# Fitting a nanobody to a glutaredoxin-like protein

The surface this nanobody covers centers on a strand rich in aromatic and aliphatic side chains, bordered by loops and helices that carry charged and polar groups. It belongs to a glutaredoxin-like protein from Kickxellomycotina fungi.

Target sequence: MSQKKLLLTIFTHAECQLCRNAKAKLAIVQEKVPFDIQEVDIKSPENKKWFDEYRYDVPVVHANEKFLLWHQVDIESTIKKLQDILKS

Starting nanobody: EVQLVESGGGLVQPGGSLRLSCAASGRTFSSYAAAWYRQAPGKGRELVAGINDDGITDYADSVKGRFTISRDNAKNTLYLQMNSLRPEDTAVYYCAAVLPYSAYDDDEDTGGKKYWGQGTLVTVSS

Predicted starting complex, target first:
Amino acid sequence: MSQKKLLLTIFTHAECQLCRNAKAKLAIVQEKVPFDIQEVDIKSPENKKWFDEYRYDVPVVHANEKFLLWHQVDIESTIKKLQDILKS
Amino acid sequence: EVQLVESGGGLVQPGGSLRLSCAASGRTFSSYAAAWYRQAPGKGRELVAGINDDGITDYADSVKGRFTISRDNAKNTLYLQMNSLRPEDTAVYYCAAVLPYSAYDDDEDTGGKKYWGQGTLVTVSS
Repeated sequence: MSQKKLLLTIFTHAECQLCRNAKAKLAIVQEKVPFDIQEVDIKSPENKKWFDEYRYDVPVVHANEKFLLWHQVDIESTIKKLQDILKS
Repeated sequence: EVQLVESGGGLVQPGGSLRLSCAASGRTFSSYAAAWYRQAPGKGRELVAGINDDGITDYADSVKGRFTISRDNAKNTLYLQMNSLRPEDTAVYYCAAVLPYSAYDDDEDTGGKKYWGQGTLVTVSS
């Protein structure tokens, strides 16, 4: 019987302070909701699609390869969103 | 999907104010993350202000304290109140929206597709 799993992807680049803030907030969310997280550097050459899509929007966060939020992470609302996704 | 139409642009003197509107049709706009972008002649597009579906906002440093993004769910409309306008605010302003993944809306649109309006021109000139 499969369990519902969460993989979050945060799209960033190295000079993005908002991205560092968002990662810190997601670490706090992770204390309450189980998920794995990966980071995509949109400025890496292999990520041209994401650079073209998100160069003006980072940080962007996907959950299970679907758009979840951008810019600011609100801890409480994000916990609720992820919990609802796990139940569905 | 959602269709977006901007209005409210025009010519204004420095120090003046304008309010841009972005009327949404199709799906309930309050479920979307939305943003205003702008593109000045000869420049790339830049984010001006954004709002998530939870109501949390963010602003570009260049407009912080002068512009306010807001949303009227009853009218399915996104706003940008622009105060203390400067010549460097001259640009075509675009409304954009993305449907976030949720337990409610696991739809073809939740893949992060960004919908755009056609743009409205703001000219700030003495």

All structures and binding outcomes here come from computational prediction, and none has been measured. Residues are numbered sequentially along each chain, without an antibody numbering scheme. Each round makes substitutions in the incumbent, the best binder so far, and is judged against it.

## Round 1: A33->Y and D53->Q

In the binder, A33 of CDR1 rests against target F67 and W70, while D53 of CDR2 forms a salt bridge with target K81. What is the verdict on A33->Y with D53->Q?

Strongly detrimental, by prediction. No reliable pose emerges, so there are no new contacts to inspect. Crowding by tyrosine and loss of the charge pair are both plausible causes.

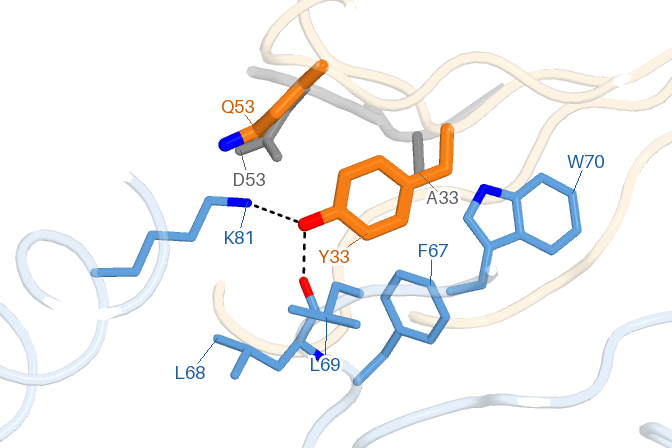
A33->Y and D53->Q near target F67, W70 and K81, with old side chains in gray, new ones in orange and target residues in blue. Only one of the repeated predictions is pictured each time, with dashes for its possible hydrogen bonds; the description keeps to bonds found in a majority of the models.

## Round 2: P100->Y and Y101->V

In CDR3, P100 lies against target F67 and L68. Its neighbor Y101 touches target A63, K66 and I85 and hydrogen-bonds to F67, backbone to backbone. Does the variant with P100->Y and Y101->V outperform the incumbent?

No, it is predicted to underperform badly, and it cannot be placed with confidence. Redistributing bulk may disrupt the loop's pairing with the target strand.

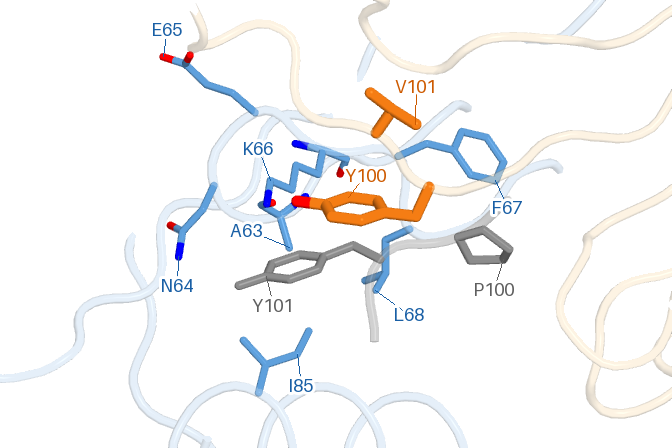
P100->Y and Y101->V, with the variant laid onto the earlier pose, beside target K66, F67, L68 and I85.

## Round 3: G50->L and S102->Y

G50 in CDR2 only grazes target H71, as S102 in CDR3 does target I85. Do G50->L and S102->Y loosen the binder's hold?

Yes, the modelled hold is reduced. Yet leucine reaches target W70 and H71, tyrosine meets target K81 and I85, and binder D58 gains a hydrogen bond to target H71. These added contacts do not explain the decline.

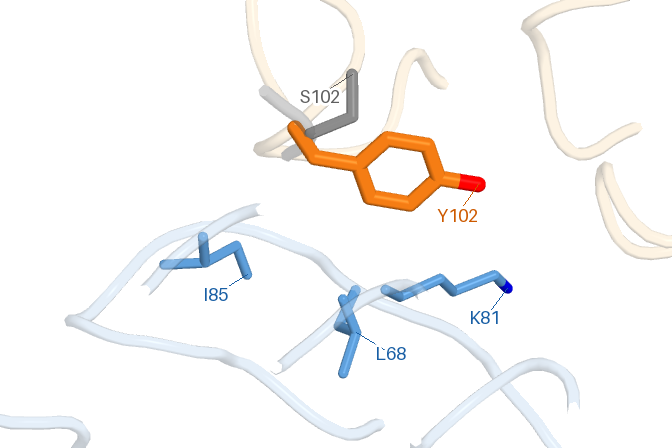
S102->Y beside target L68, K81 and I85.

## Round 4: D58->Y and A103->P

D58 in CDR2 touches target H71 and Q72, hydrogen-bonding to the latter. A103 in CDR3 has no lasting contact. What is the verdict on D58->Y with A103->P?

Beneficial in the prediction, and both enter the incumbent. Tyrosine gives up the hydrogen bond but spans target L18, H71 and Q72. Proline settles against target D84, I85 and S88. Binder Y104 also reaches D84, while binder Y101 leaves target A63. Broader coverage and a stiffer loop may both help, though their contributions cannot be separated.

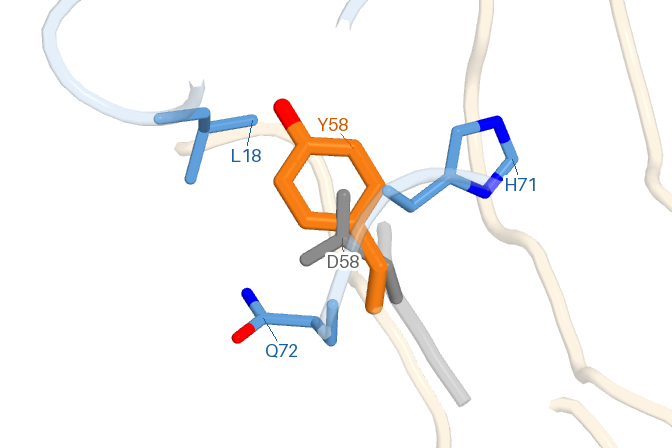
D58->Y beside target L18, H71 and Q72.

## Round 5: Y101->E and K114->H

Binder Y101 sits against target K66 and I85 and pairs with the F67 backbone. K114 in CDR3 forms a salt bridge with target D57. Does the variant with Y101->E and K114->H outperform the incumbent?

No, its computed binding is far poorer. Glutamate retains only the K66 contact. Histidine touches target Y54 and hydrogen-bonds to E53 and D57, but the salt bridge is gone. The new polar contacts probably cannot repay the losses at these positions.

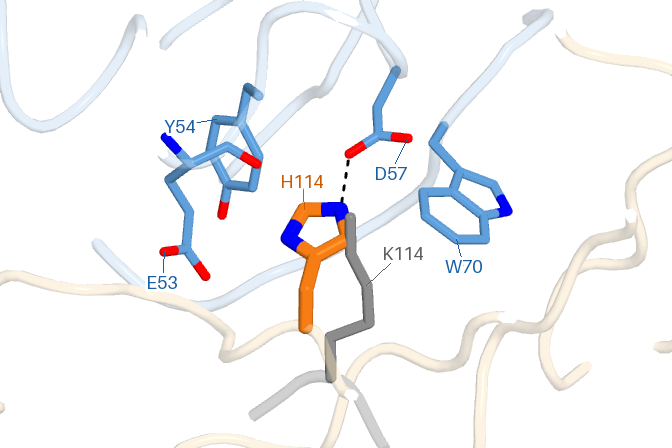
K114->H among target E53, Y54, D57 and W70.

## Round 6: A35->S and L99->I

A35 in CDR1 abuts target W70, and L99 in CDR3 just brushes target F67. Do A35->S and L99->I weaken the hold?

No, the predicted hold is essentially unaffected, and neither is kept. Serine stays against target W70 and hydrogen-bonds to it and H71, while isoleucine makes no persistent contact. The new bonds may merely offset the cost of taking a hydroxyl out of water.

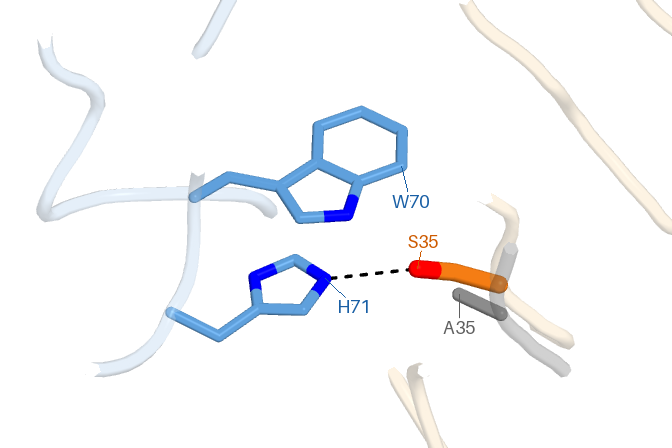
A35->S beside target W70 and H71.

## Round 7: G50->H and G112->V

Binder G50 skims target H71, and G112 in CDR3 skims target E53 and F67. What is the verdict on G50->H with G112->V?

Highly detrimental to predicted binding. Histidine hydrogen-bonds to target H71 and touches Q72, but binder Y58 loses its H71 contact. Valine hardly reaches target F67. Histidine may compete with Y58 for room, or either glycine may permit a backbone shape that other residues resist.

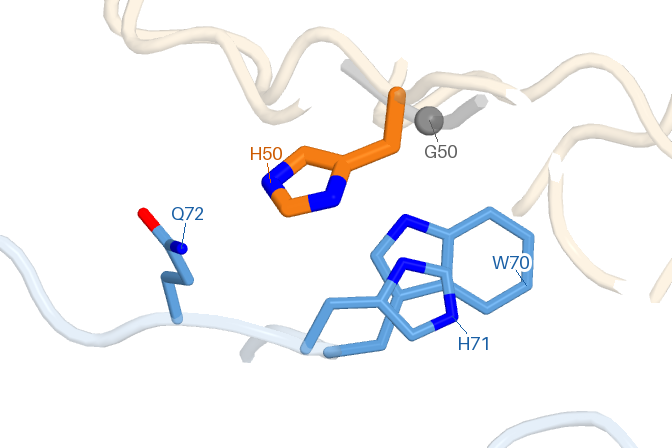
G50->H near target W70, H71 and Q72.

## Round 8: I51->V

I51 in CDR2 has only marginal contact with target W70. Does the I51->V variant outperform the incumbent?

No, they are predicted to perform alike, and isoleucine stays. Valine's contact is equally marginal, which suggests that the missing carbon does little at the interface.

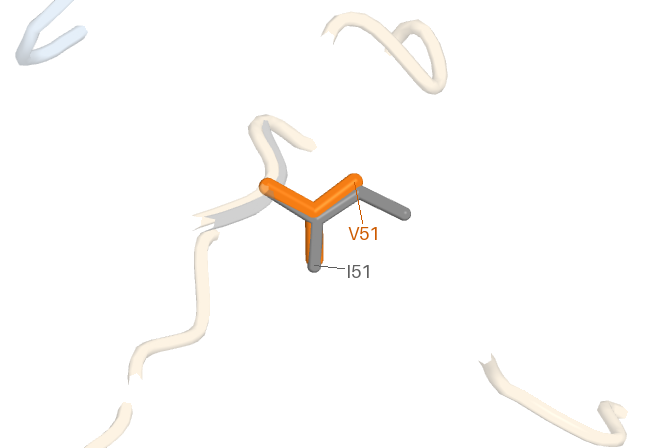
I51->V, with no target residue close enough to be drawn.

## Round 9: A35->I

The methyl group of binder A35 lies against target W70. Does A35->I reduce the hold?

Yes, the hold is expected to weaken, although isoleucine touches both target W70 and H71. Since serine is tolerated here, the likely constraint is space for a larger, branched side chain.

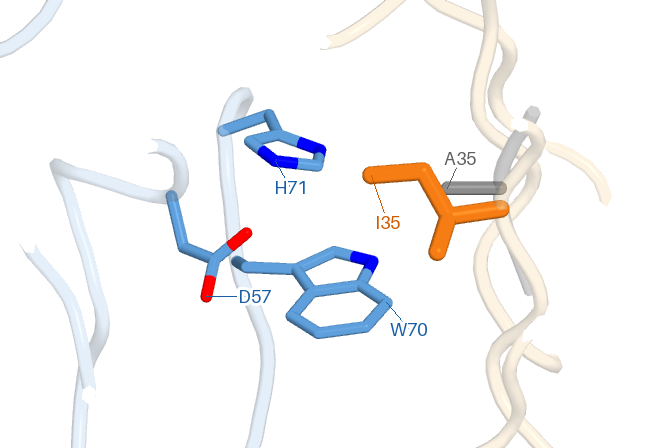
A35->I near target D57, W70 and H71.

## Round 10: N52->E and D106->E

N52 in CDR2 touches target L69 and hydrogen-bonds to the backbone of W70 and Q72. D106 in CDR3 has no regular partner on the target. What is the verdict on N52->E with D106->E?

Beneficial, as modelled, and both are carried forward. Binder E52 hydrogen-bonds to target Q72, and binder Y37 and Y58 gain bonds to target H71, although some packing is lost elsewhere. Binder E106 still makes no stable contact, so position 52 is the likelier contributor, but it is not tested alone.

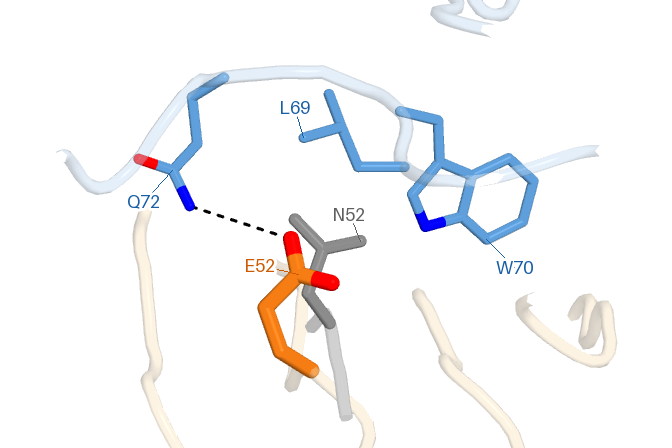
N52->E beside target L69, W70 and Q72.

## Round 11: V98->T and P100->E

V98 in CDR3 nestles against target F67 and W70. Binder P100 now only grazes target F67, L68 and K81. Does the variant with V98->T and P100->E outperform the incumbent?

No, it falls far behind in the prediction. Threonine keeps valine's partners, and glutamate touches target F67 and forms a salt bridge with K81. However, the binder shifts and loses hydrogen bonds to target H71 and Q72. Polar groups may be costly to bury against this aromatic patch.

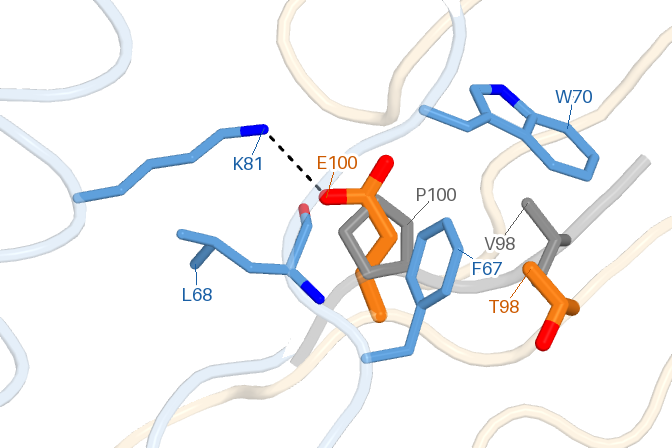
V98->T and P100->E near target F67, L68, W70 and K81.

## Round 12: P100->T

Binder P100 remains only lightly in touch with target F67, L68 and K81. Does P100->T loosen the hold?

No, the predicted hold becomes firmer, and this variant becomes the incumbent. Threonine rests against target L68. Binder A33, A35 and Y37 regain packing with target F67, W70 and D57, respectively, while the hydrogen bonds gained in round 10 disappear. Replacing proline with a small, less constrained residue may let the binder seat better.

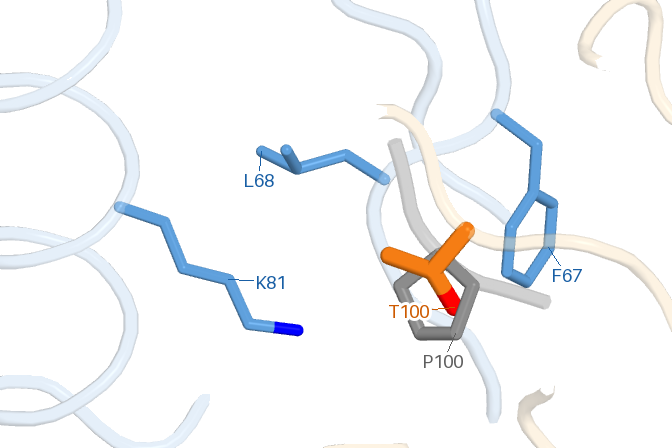
P100->T beside target F67, L68 and K81.

## Round 13: T110->Q

T110 in CDR3 touches target K66 and shares a backbone hydrogen bond with F67. What is the verdict on T110->Q?

Neutral, by prediction, so threonine stays. Glutamine preserves both interactions, though binder Y104 loses a hydrogen bond to target D84. The backbone probably matters more here than the side chain.

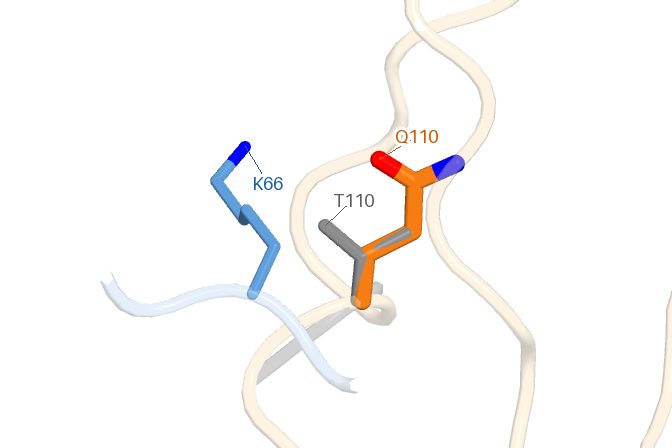
T110->Q beside target K66.

## Round 14: A33->G and K114->M

Binder A33 contacts target F67 and W70. Binder K114 pairs with the charge of target D57, leans on W70 and hydrogen-bonds through its backbone to E53. Does the variant with A33->G and K114->M outperform the incumbent?

No, it is computed to underperform by a wide margin. Glycine scarcely reaches target W70. Methionine keeps the backbone bond and touches target E53, Y54, D57 and W70, but cannot form a salt bridge. The missing methyl, the missing charge or both could be responsible.

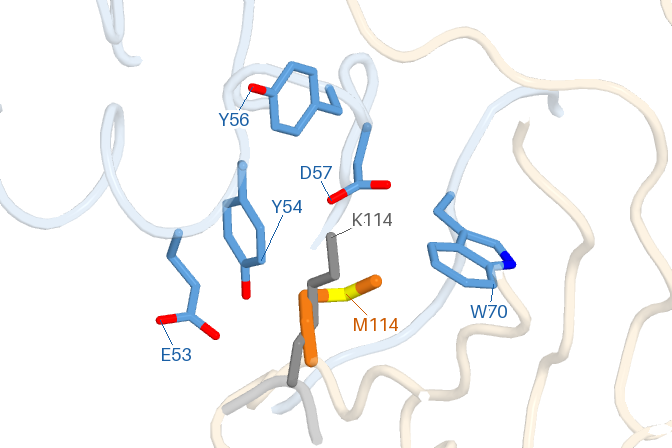
K114->M among target E53, Y54, D57 and W70.

## Round 15: P103->N and Y104->W

Binder P103 covers target D84, I85 and S88, while binder Y104 touches and hydrogen-bonds to D84. Do P103->N and Y104->W weaken the hold?

Yes, the modelled hold is reduced. Neither new residue stays in contact with the target, which suggests that this stretch of CDR3 no longer fits the end of the target's last helix.

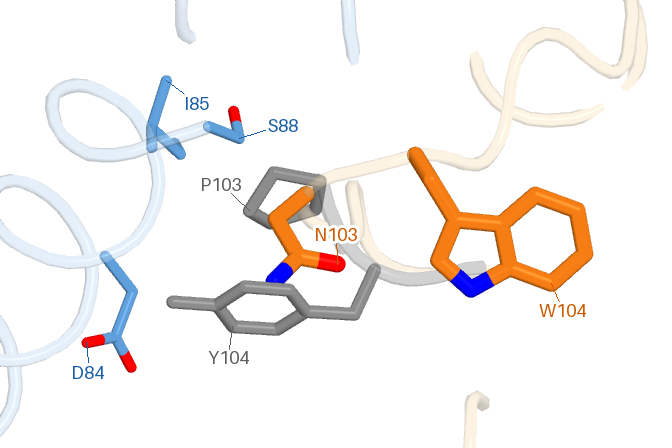
P103->N and Y104->W near target D84, I85 and S88.

## Round 16: T100->W and Y101->W

Binder T100 meets target L68, and binder Y101 lies against target K66 and I85 while bonding to the F67 backbone. What is the verdict on T100->W with Y101->W?

Severely detrimental in the prediction. Binder W100 reaches target F67, but W101 keeps none of tyrosine's contacts, including the backbone bond. Adjacent tryptophans are probably too bulky for the loop to lie along the strand.

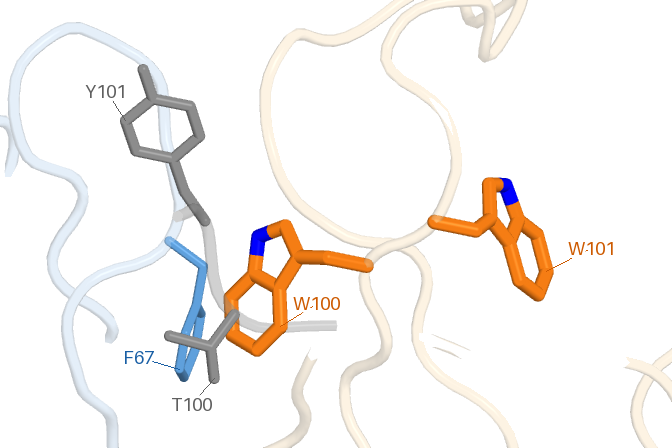
T100->W and Y101->W near target F67, with the old binder laid onto the new pose.

## Round 17: G112->I and K114->Y

The backbone of binder G112 now hydrogen-bonds to target Y54, while binder K114 engages target E53, D57 and W70. Does the variant with G112->I and K114->Y outperform the incumbent?

No, it is predicted to do far worse, and no dependable pose is found. Added bulk and loss of the salt bridge are possible causes.

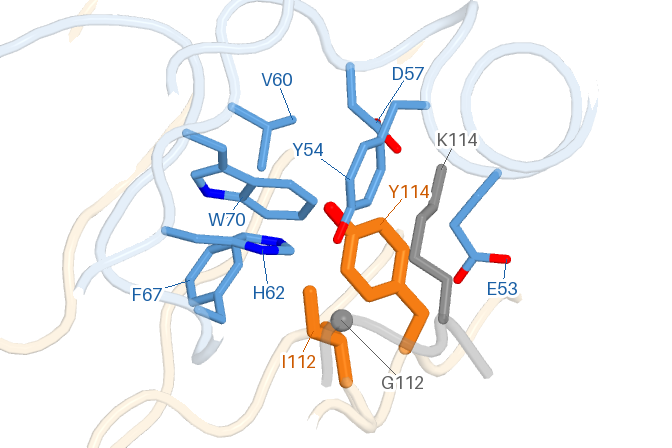
G112->I and K114->Y near target E53, Y54, D57, F67 and W70.

## The resulting design

The overall best is the incumbent from round 12, which carries N52->E, D58->Y, P100->T, A103->P and D106->E. It is predicted to bind far better than the starting nanobody, with a confidently modelled interface.

Final sequence: EVQLVESGGGLVQPGGSLRLSCAASGRTFSSYAAAWYRQAPGKGRELVAGIEDDGITYYADSVKGRFTISRDNAKNTLYLQMNSLRPEDTAVYYCAAVLTYSPYDEDEDTGGKKYWGQGTLVTVSS

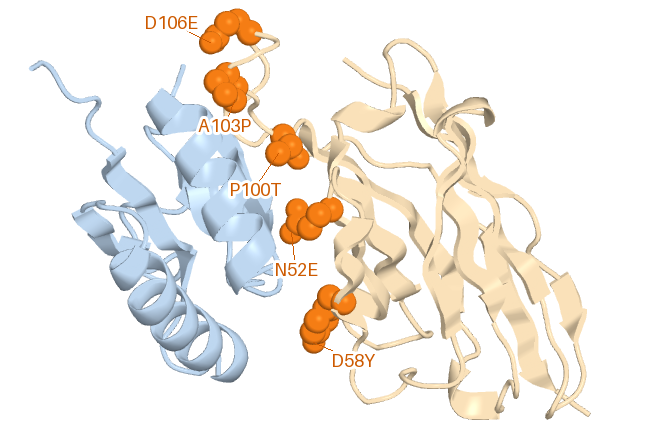
The whole final complex, with the target in pale blue, the binder in pale orange and side chains that differ from the start as orange spheres.

## What this target wants from a binder

At the center, the predictions favor compact, nonpolar side chains against target F67 and W70, supplied by binder A33, A35 and V98, with serine tolerated at 35. Threonine at binder position 100, next to target L68, is the only improvement isolated by a single substitution. Binder Y101 and T110 pair with the target backbone at F67, and the tyrosine also covers target K66 and I85.

Around this center, the predictions favor complementary charges: binder K114 opposite target D57, and binder E52 and D53 opposite target K81, with which both form salt bridges in the final model. At the edges, they favor an aromatic residue at binder position 58, over target L18, H71 and Q72, and binder P103 and Y104 against the target's last helix.

The changes to avoid in the binder are added bulk at 33, 35, 50, 100 or 112, extra polarity at 98 combined with a charge at 100, and replacement of Y101 or K114. Most of these warnings come from paired substitutions, so blame on any one position is tentative. Extra contacts alone do not reliably improve predicted binding, especially where they may crowd the center or come at the cost of a charge pair.